# A nanobody against an Ignisphaera aggregans endonuclease

The nanobody covered a stretch of β-strands on the Ignisphaera aggregans endonuclease, bordered by helices and loops, where aromatic and aliphatic side chains lay among charged ones. All structures and binding effects described here were computed, not measured.

Target sequence: MLYSESVIIERLTKKLLALGYDVYSNFKYMGLEFDVMAIEPSKELQRPLVHIFEVKVRAKSRIIDQIEKRLELADYLYVVVPYRLYPWILKKINNLVGVVIYKNDELFVFKTPIFIGNGHRLLTQITSR

Starting nanobody: QVQLVESGGGLVQAGGSLRLSCAASGYTSDIYAMGWFRQAPGKEREGVAAMNLDNGLTLYADSVKGRFTISRDKGKNTVYLQMDSLKPEDTATYYCAAMLRSGWLLGFTQWGQGTQVTVSS

Backbone model:
Amino acid sequence: MLYSESVIIERLTKKLLALGYDVYSNFKYMGLEFDVMAIEPSKELQRPLVHIFEVKVRAKSRIIDQIEKRLELADYLYVVVPYRLYPWILKKINNLVGVVIYKNDELFVFKTPIFIGNGHRLLTQITSR
Amino acid sequence: QVQLVESGGGLVQAGGSLRLSCAASGYTSDIYAMGWFRQAPGKEREGVAAMNLDNGLTLYADSVKGRFTISRDKGKNTVYLQMDSLKPEDTATYYCAAMLRSGWLLGFTQWGQGTQVTVSS
Repeated sequence: MLYSESVIIERLTKKLLALGYDVYSNFKYMGLEFDVMAIEPSKELQRPLVHIFEVKVRAKSRIIDQIEKRLELADYLYVVVPYRLYPWILKKINNLVGVVIYKNDELFVFKTPIFIGNGHRLLTQITSR
Repeated sequence: QVQLVESGGGLVQAGGSLRLSCAASGYTSDIYAMGWFRQAPGKEREGVAAMNLDNGLTLYADSVKGRFTISRDKGKNTVYLQMDSLKPEDTATYYCAAMLRSGWLLGFTQWGQGTQVTVSS
């Protein structure tokens, strides 16, 4: 059975809520839709940190360009994929992007994201609701 | 804080077997998952196997499925990697790593020193 994006989005959302984050799904900004967004308080930046997760369930060559359009809008950016796309996805993504693996209803962050620092660009839209 | 110590690396002929061990110490109640990663010279570090320590769920890289097995000693904070049917392309430094509950978003952030595995033809 192929995993649907909506199943993975629901599982990721539940995990992040259980970890205590503020979570938004299917958020739209500037013509882009974001699958899952988590907001983390940060004393260091004196503003919240924006974590953006993009779920992809099929290995298409253009998947990486679509994910990378979000680099300008996140503090941390992740691709979330079924296990069968690993390690192919690792070889394709920007080095800054983290990799979350979905298998058997479990999620693992297999590649740690590197801080981008662009989340301020979305914060006004999130806080205004 | 968690410390990880690997052992069991060495030189082995193709087709042979090795068993790696990783002992965890320190604040081990914060460990969510443990896993094995490897890095060959000139290549990026890659995930080999991982285990969720709460429910025992495992995952493996495609290149090692059916040949490698991750397991744990339930009475100790030790995980193992049984490596069978070894190939020269398995030659790498193997690292034990841990993913902490408190840092779930950061993934595997606790690392051992690494142990060398060399597979000769």

Numbering is sequential along each chain, without an antibody scheme. Each step was built on and compared with the best design so far, called the reference.

## Step 1: M99D/L105F/L106G

In the binder's CDR3, Met99 touched target Val109 and Leu106 touched target Thr112, while Leu105 nestled against target Tyr21, His51 and Phe53. The variant's predicted affinity sank far below that of the starting design, which remained the reference.

No reliable binding mode emerged. An added charge, a bulky ring or a looser backbone could each have unsettled the loop.

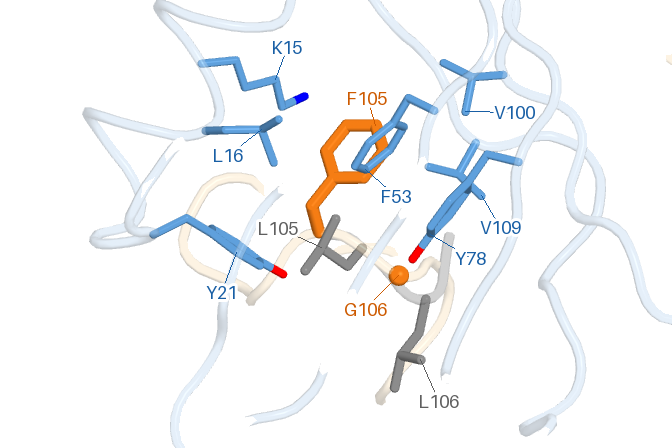
L105F/L106G, with old side chains in gray, new ones in orange and target residues, including Tyr21, Phe53 and Tyr78, in blue. Here and below, any dashes link polar atoms that lie close in one sampled model; the text follows the consensus of the predictions, so the two can differ.

## Step 2: L57Y/L105I/L106S

The same CDR3 leucines changed alongside CDR2 Leu57, which lay against target Asn104, Glu106 and Phe108. Modeling suggested that the binder lost much of its affinity, and the reference stood.

The complex was poorly defined. Isoleucine branches close to the backbone and may have fitted the aromatic pocket badly, although its effect was not isolated.

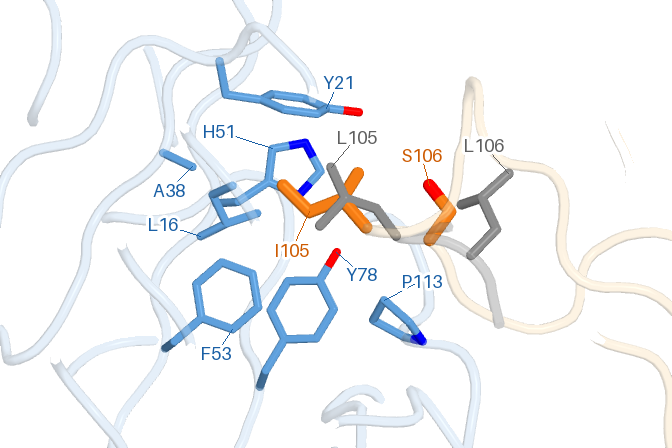
L105I/L106S near target Tyr21, His51, Phe53 and Tyr78.

## Step 3: L59I/W104I

CDR2 Leu59 touched target Tyr83, Ile101, Lys103, Phe108 and Phe110; CDR3 Trp104 covered target Lys15, Leu19, Leu107 and Val109. Predicted binding improved, and this variant became the reference.

Ile59 gave up only target Phe110, whereas Ile104 kept only target Leu19. Binder Met99 now reached target Phe108, which binder Ala33 left, and binder Leu105 gained target Leu16. Removing the large indole perhaps let CDR3 settle more closely, but either substitution could have supplied the gain.

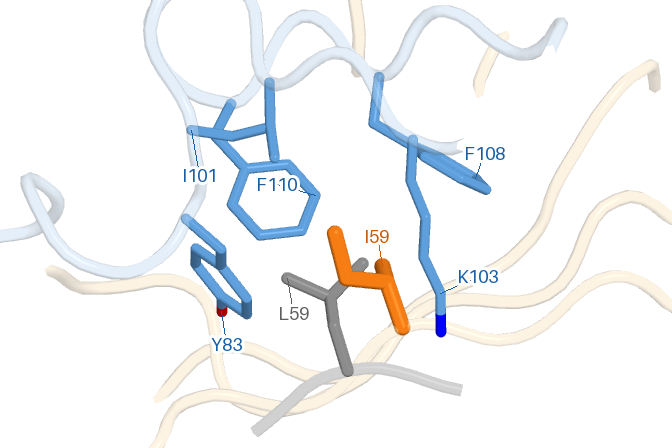
L59I among target Tyr83, Ile101, Lys103, Phe108 and Phe110.

## Step 4: Y32P/F108R

CDR1 Tyr32 hydrogen-bonded to target Glu106, and the binder's own Phe108, in CDR3, rested on target Phe110. The pair was predicted to make a far poorer binder and was dropped.

Its placement was uncertain. Proline lacks the hydroxyl donor and arginine brings charge to an aromatic contact, both plausible costs.

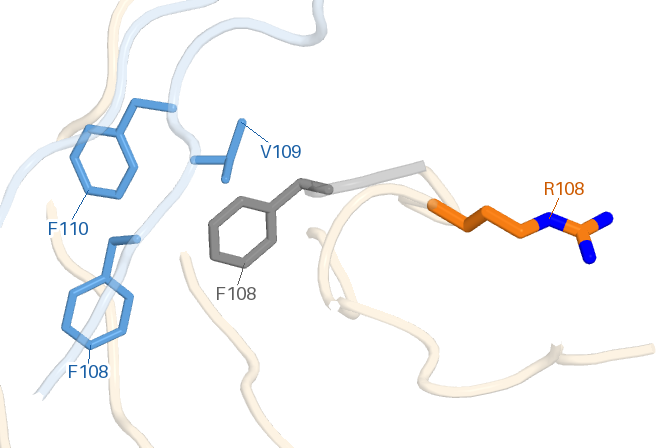
Binder F108R, overlaid on the earlier pose, beside target Phe108, Val109 and Phe110.

## Step 5: N52F/L106I/F108S

CDR2 Asn52 hydrogen-bonded to target Glu106, while binder Leu106 and Phe108 leaned on target Tyr76 and Phe110, respectively. Computed affinity fell far below the reference, which was kept.

No dependable complex formed in the model. The substitutions removed a hydrogen-bond donor facing a carboxylate and a ring facing another ring, and either may have mattered.

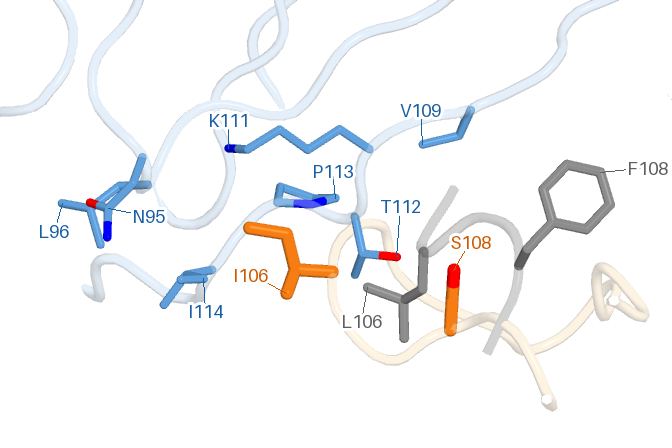
L106I/F108S, overlaid on the earlier pose, near target Val109, Lys111 and Thr112.

## Step 6: A50S/M99L

CDR2 Ala50 sat against target Phe108 and Phe110, and binder Met99 against target Phe108 and Val109. Modeling indicated a large loss of affinity, so neither substitution was retained.

The binder could not be placed reliably. Burying a serine hydroxyl against the rings may have been costly, as may leucine's branched shape.

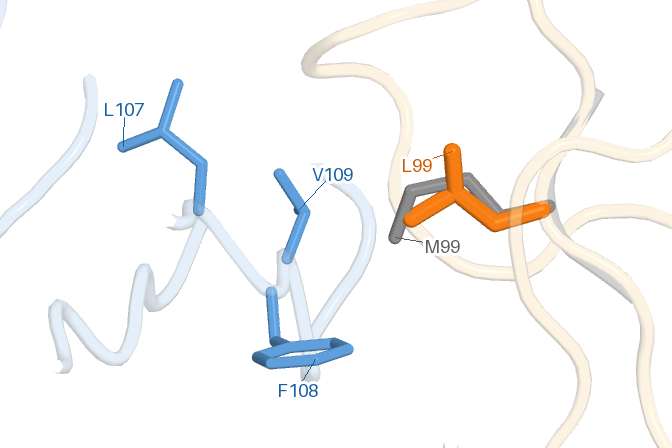
M99L, overlaid on the earlier pose, beside target Leu107, Phe108 and Val109.

## Step 7: I59M/L105Y

Binder Ile59 occupied the patch around target Ile101, and binder Leu105 the pocket lined by target Leu16, Tyr21, His51 and Phe53. Predicted binding worsened sharply, leaving the reference in place.

With no trustworthy pose, one can only infer that tyrosine overfilled the pocket or that flexible methionine packed less well.

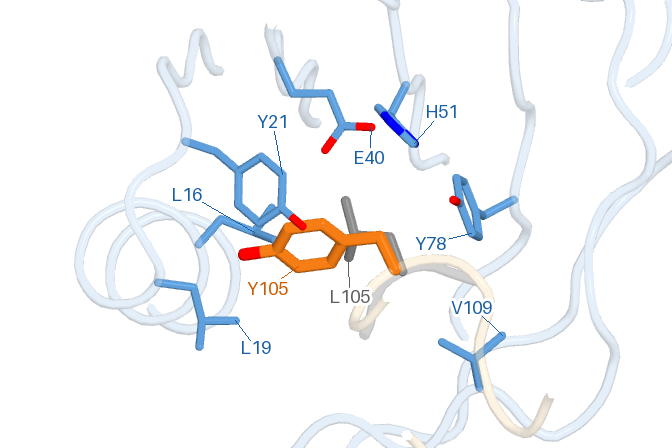
L105Y, overlaid on the earlier pose, near target Leu16, Tyr21, His51 and Tyr78.

## Step 8: L106F/G107F/F108N

Along CDR3, Leu106 touched target Tyr76, Gly107 grazed target Val109 and Thr112, and Phe108 met target Phe110. The variant was expected to be a much weaker binder and was set aside.

Its orientation was unresolved. Adjacent new rings may have crowded the loop, while asparagine could not supply the aromatic packing it replaced.

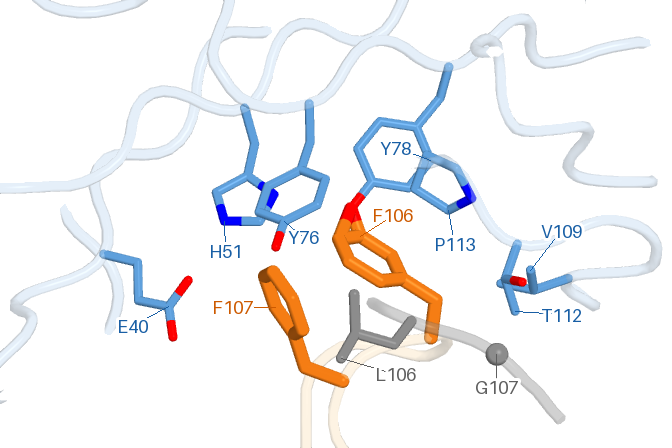
L106F/G107F near target Tyr76, Tyr78, Val109 and Thr112.

## Step 9: L57N/L106R

Binder Leu57 lay against target Glu106; binder Leu106 touched target Tyr76 and hydrogen-bonded through its backbone to target Thr112. Predicted affinity rose above the reference, and both substitutions were carried forward.

Arg106 preserved leucine's contacts and added a salt bridge to target Glu40, while Asn57 stayed against target Glu106. Binder Ala33 regained target Phe108, and binder Leu105 lost target Leu16. Both new side chains plausibly suited their acidic neighbors better, though their contributions were not separated.

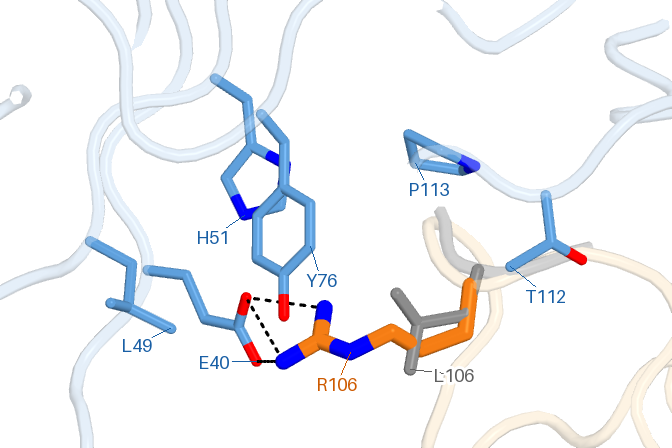
L106R beside target Glu40, Tyr76 and Thr112.

## Step 10: A33Y/I59L

CDR1 Ala33 touched target Phe108, as did binder Ile59 from its patch around target Ile101. Modeling suggested a steep loss of affinity, and the reference was unchanged.

No convincing pose offered an explanation. Since the starting design accommodated Leu59, tyrosine's bulk in these particular surroundings seemed the likelier difficulty.

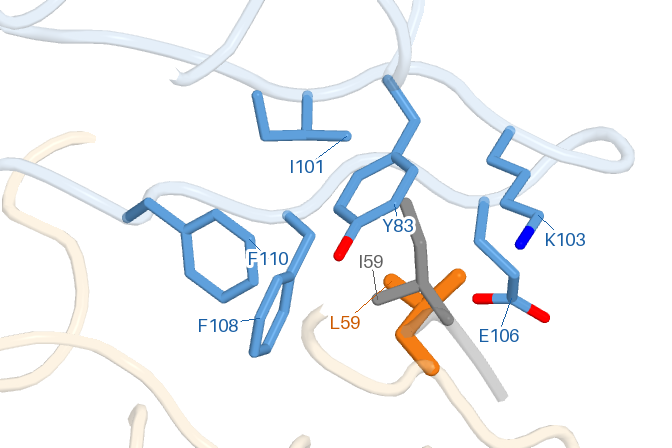
I59L near target Tyr83, Ile101, Lys103 and Phe108.

## Step 11: I59M/I104S/G107T

Binder Ile59 changed together with Ile104, which touched target Leu19, and Gly107, which skimmed target Val109 and Thr112. Computed binding deteriorated greatly, and the variant was discarded.

The interface was ill defined. Serine may have surrendered hydrophobic contact, or threonine lacked room; methionine at 59 had also featured in the loss at step 7.

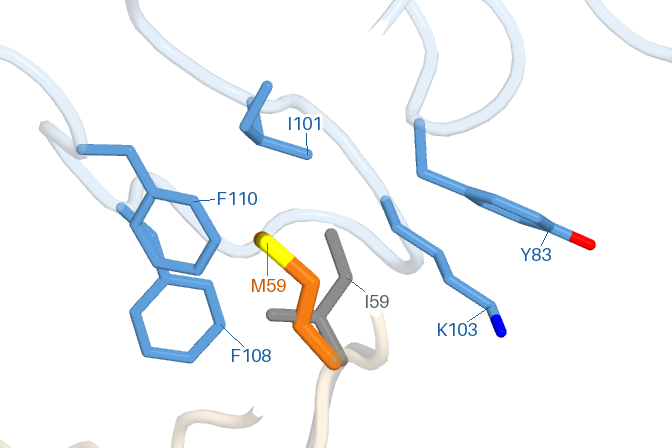
I59M, overlaid on the earlier pose, among target Tyr83, Ile101, Phe108 and Phe110.

## Step 12: A33S/R106H

Binder Ala33 rested on target Phe108, and binder Arg106 paired with target Glu40. The substitutions were predicted to leave a poorer binder, so the reference held.

Ser33 only brushed target Phe108. His106 maintained contact with target Tyr76 and Thr112, but offered Glu40 a hydrogen bond in place of the salt bridge. Weaker electrostatics from the mostly neutral histidine, thinner packing at 33, or both probably accounted for the decline.

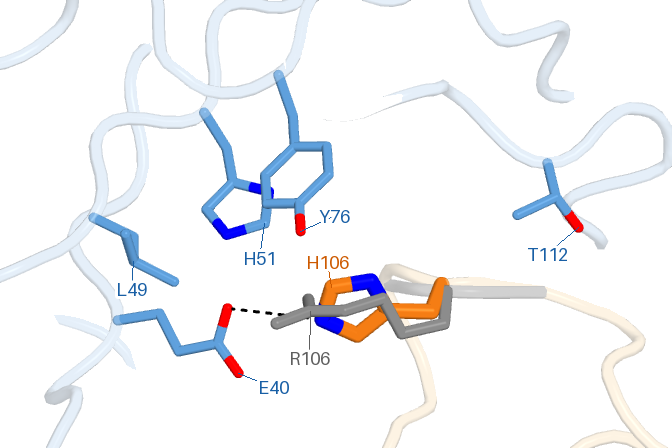
R106H beside target Glu40, Tyr76 and Thr112.

## Step 13: N52F/L105N/R106D

In the binder, Asn52 bonded to target Glu106, Leu105 filled the aromatic pocket, and Arg106 engaged target Glu40. Modeled affinity dropped far beneath the reference, and nothing was kept.

No pose was credible, but the chemistry suggested a lost donor, a polar amide in a greasy pocket and repulsion between carboxylates.

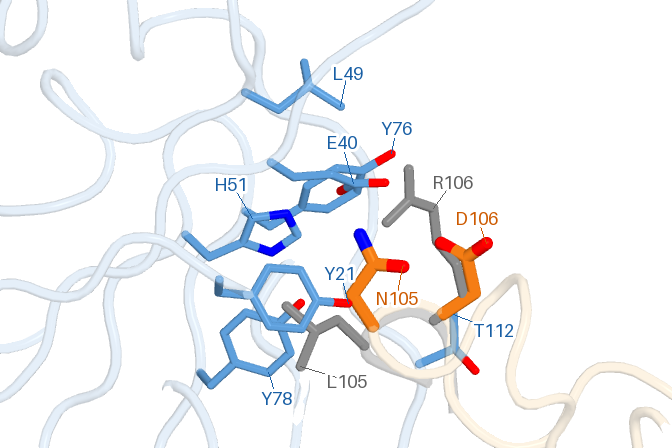
L105N/R106D, overlaid on the earlier pose, near target Tyr21, Glu40, His51 and Tyr76.

## Step 14: N57S/G107L

Binder Asn57 contacted target Glu106, while binder Gly107 lay lightly against target Val109 and Thr112. The calculations pointed to a large affinity loss, and the reference stayed.

The binding mode was uncertain. Glycine may have allowed a close approach or backbone conformation unavailable to leucine, although serine could have contributed.

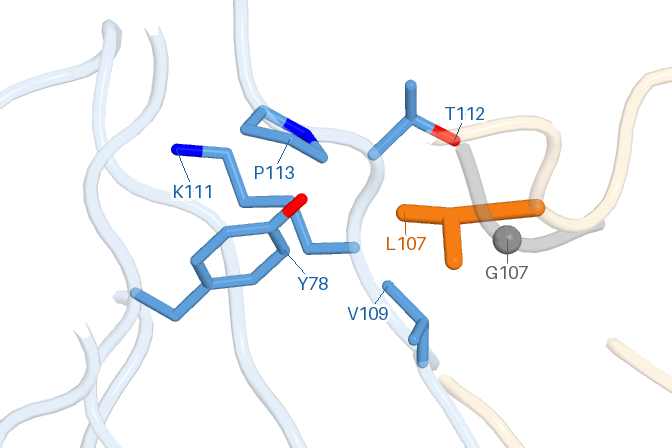
G107L, overlaid on the earlier pose, near target Tyr78, Val109 and Thr112.

## Step 15: A50V/R106I

Binder Ala50 abutted target Phe108 and Phe110, and binder Arg106 reached past target Tyr76 to Glu40. Predicted binding became much worse, and both substitutions were rejected.

The model gave no firm placement. Isoleucine cannot form the salt bridge, and valine was possibly too large for the space beside the rings.

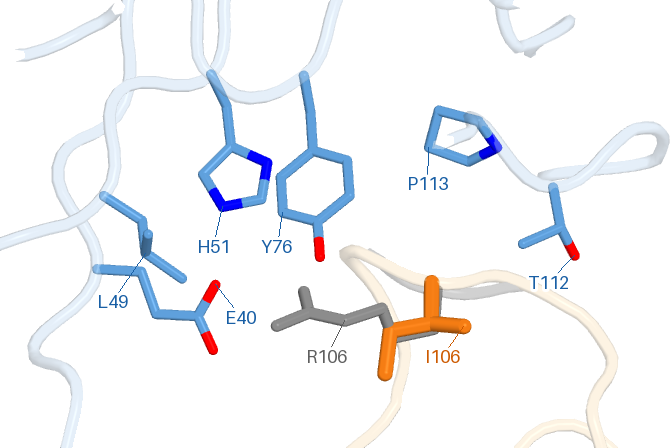
R106I, overlaid on the earlier pose, beside target Glu40, Tyr76 and Thr112.

## Step 16: A33Y/I59L/M99N

Binder Ala33, Ile59 and Met99 converged on target Phe108 from the three CDRs. The combination was predicted to make a better binder and became the reference.

Tyr33 lay across target Glu106, Leu107 and Phe108, hydrogen-bonding to Glu106 and the Leu107 backbone. Leu59 traded target Tyr83 for Phe110, and Asn99 made no persistent contact. Binder Leu105 recovered target Leu16, while binder Tyr32 lost its bond to target Glu106.

Only M99N distinguished this variant from step 10, so it made the difference in this background. Most likely, the shorter side chain freed space for the tyrosine ring.

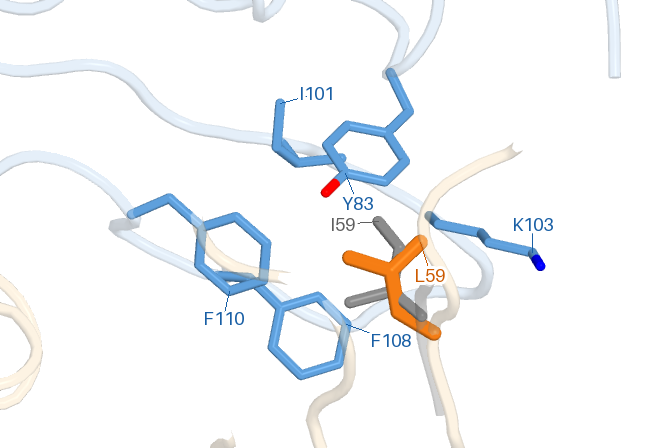
I59L among target Ile101, Lys103, Phe108 and Phe110.

## Step 17: Y33L/F108S

Binder Tyr33 spanned target Glu106 through Phe108, and binder Phe108 touched target Val109 and Phe110. Expected affinity ended far below the reference, which was retained.

No clear pose survived. Leucine cannot reproduce tyrosine's side-chain hydrogen bonds, and serine offers little packing surface, so both sites probably suffered.

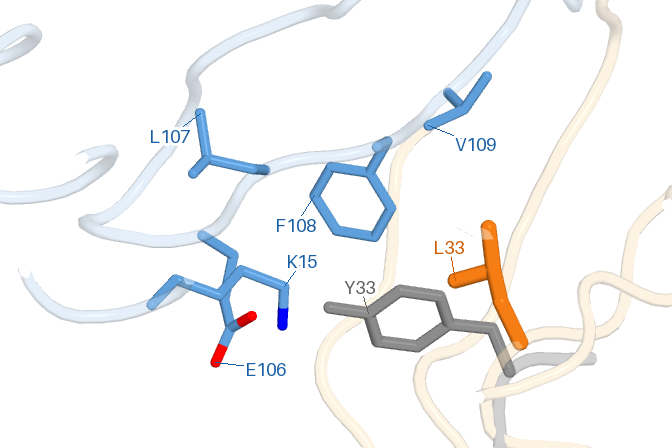
Y33L near target Glu106, Leu107 and Phe108.

## Step 18: Y33A/L105P

Binder Tyr33 bonded to target Glu106 and Leu107, while binder Leu105 filled its pocket and made a backbone hydrogen bond to target Tyr78. Modeling suggested that affinity fell severely, and the reference remained.

The complex was again indeterminate. Alanine removed the ring and its hydroxyl, and proline may have distorted CDR3.

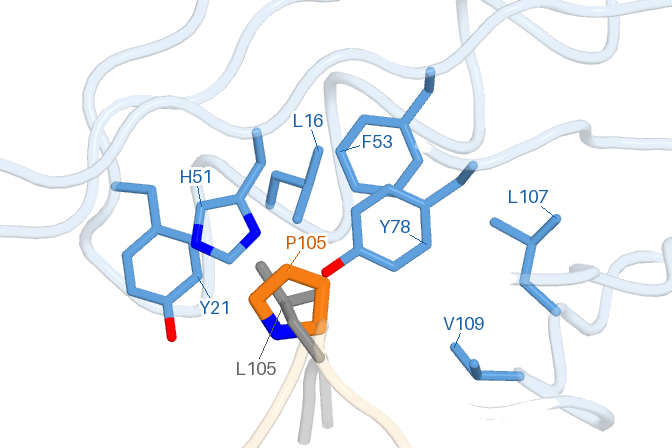
L105P among target Leu16, Tyr21, His51, Phe53 and Tyr78.

## The final design and what the target favors

The best design came from step 16 and was predicted to bind far better than the start, with a confidently modeled interface. It carried A33Y/L57N/M99N/W104I/L106R, position 59 having returned to leucine.

Final nanobody: QVQLVESGGGLVQAGGSLRLSCAASGYTSDIYYMGWFRQAPGKEREGVAAMNLDNGNTLYADSVKGRFTISRDKGKNTVYLQMDSLKPEDTATYYCAANLRSGILRGFTQWGQGTQVTVSS

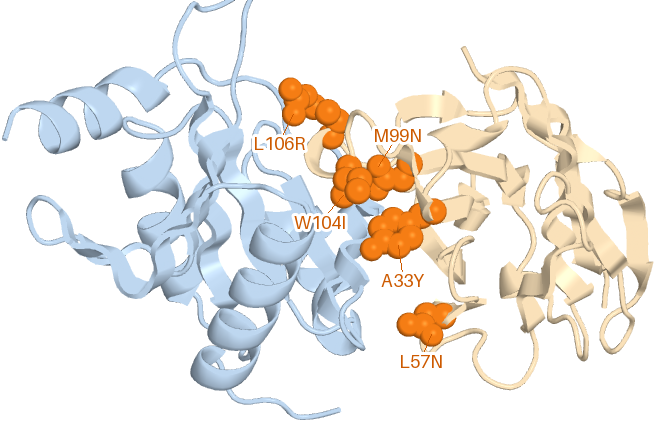
The final complex, with the target in pale blue, the binder in pale orange and side chains differing from the start as orange spheres.

The predictions favored close hydrophobic packing around target Phe108 and Phe110, supplied by the binder's small Ala50, leucine or isoleucine at 59, and aromatic Phe108. In CDR3 they also favored Leu105 in the pocket of target Tyr21, His51 and Phe53, isoleucine at 104 against target Leu19, and glycine at 107.

The target's acidic residues were best matched by polar partners: binder Arg106 for target Glu40, and binder Tyr33, Asn52, Asn55 and Asn57 as hydrogen-bond donors to target Glu106. Tyrosine at 33 was favored only once binder Met99 had become asparagine, so those positions are best chosen together.

The predictions argued against replacing the binder's Leu105 or Phe108, enlarging its Ala50 or Gly107, putting a ring at 52, or giving up the positive charge at 106. Each of those changes was tested alongside others, so the individual cautions remain inferences.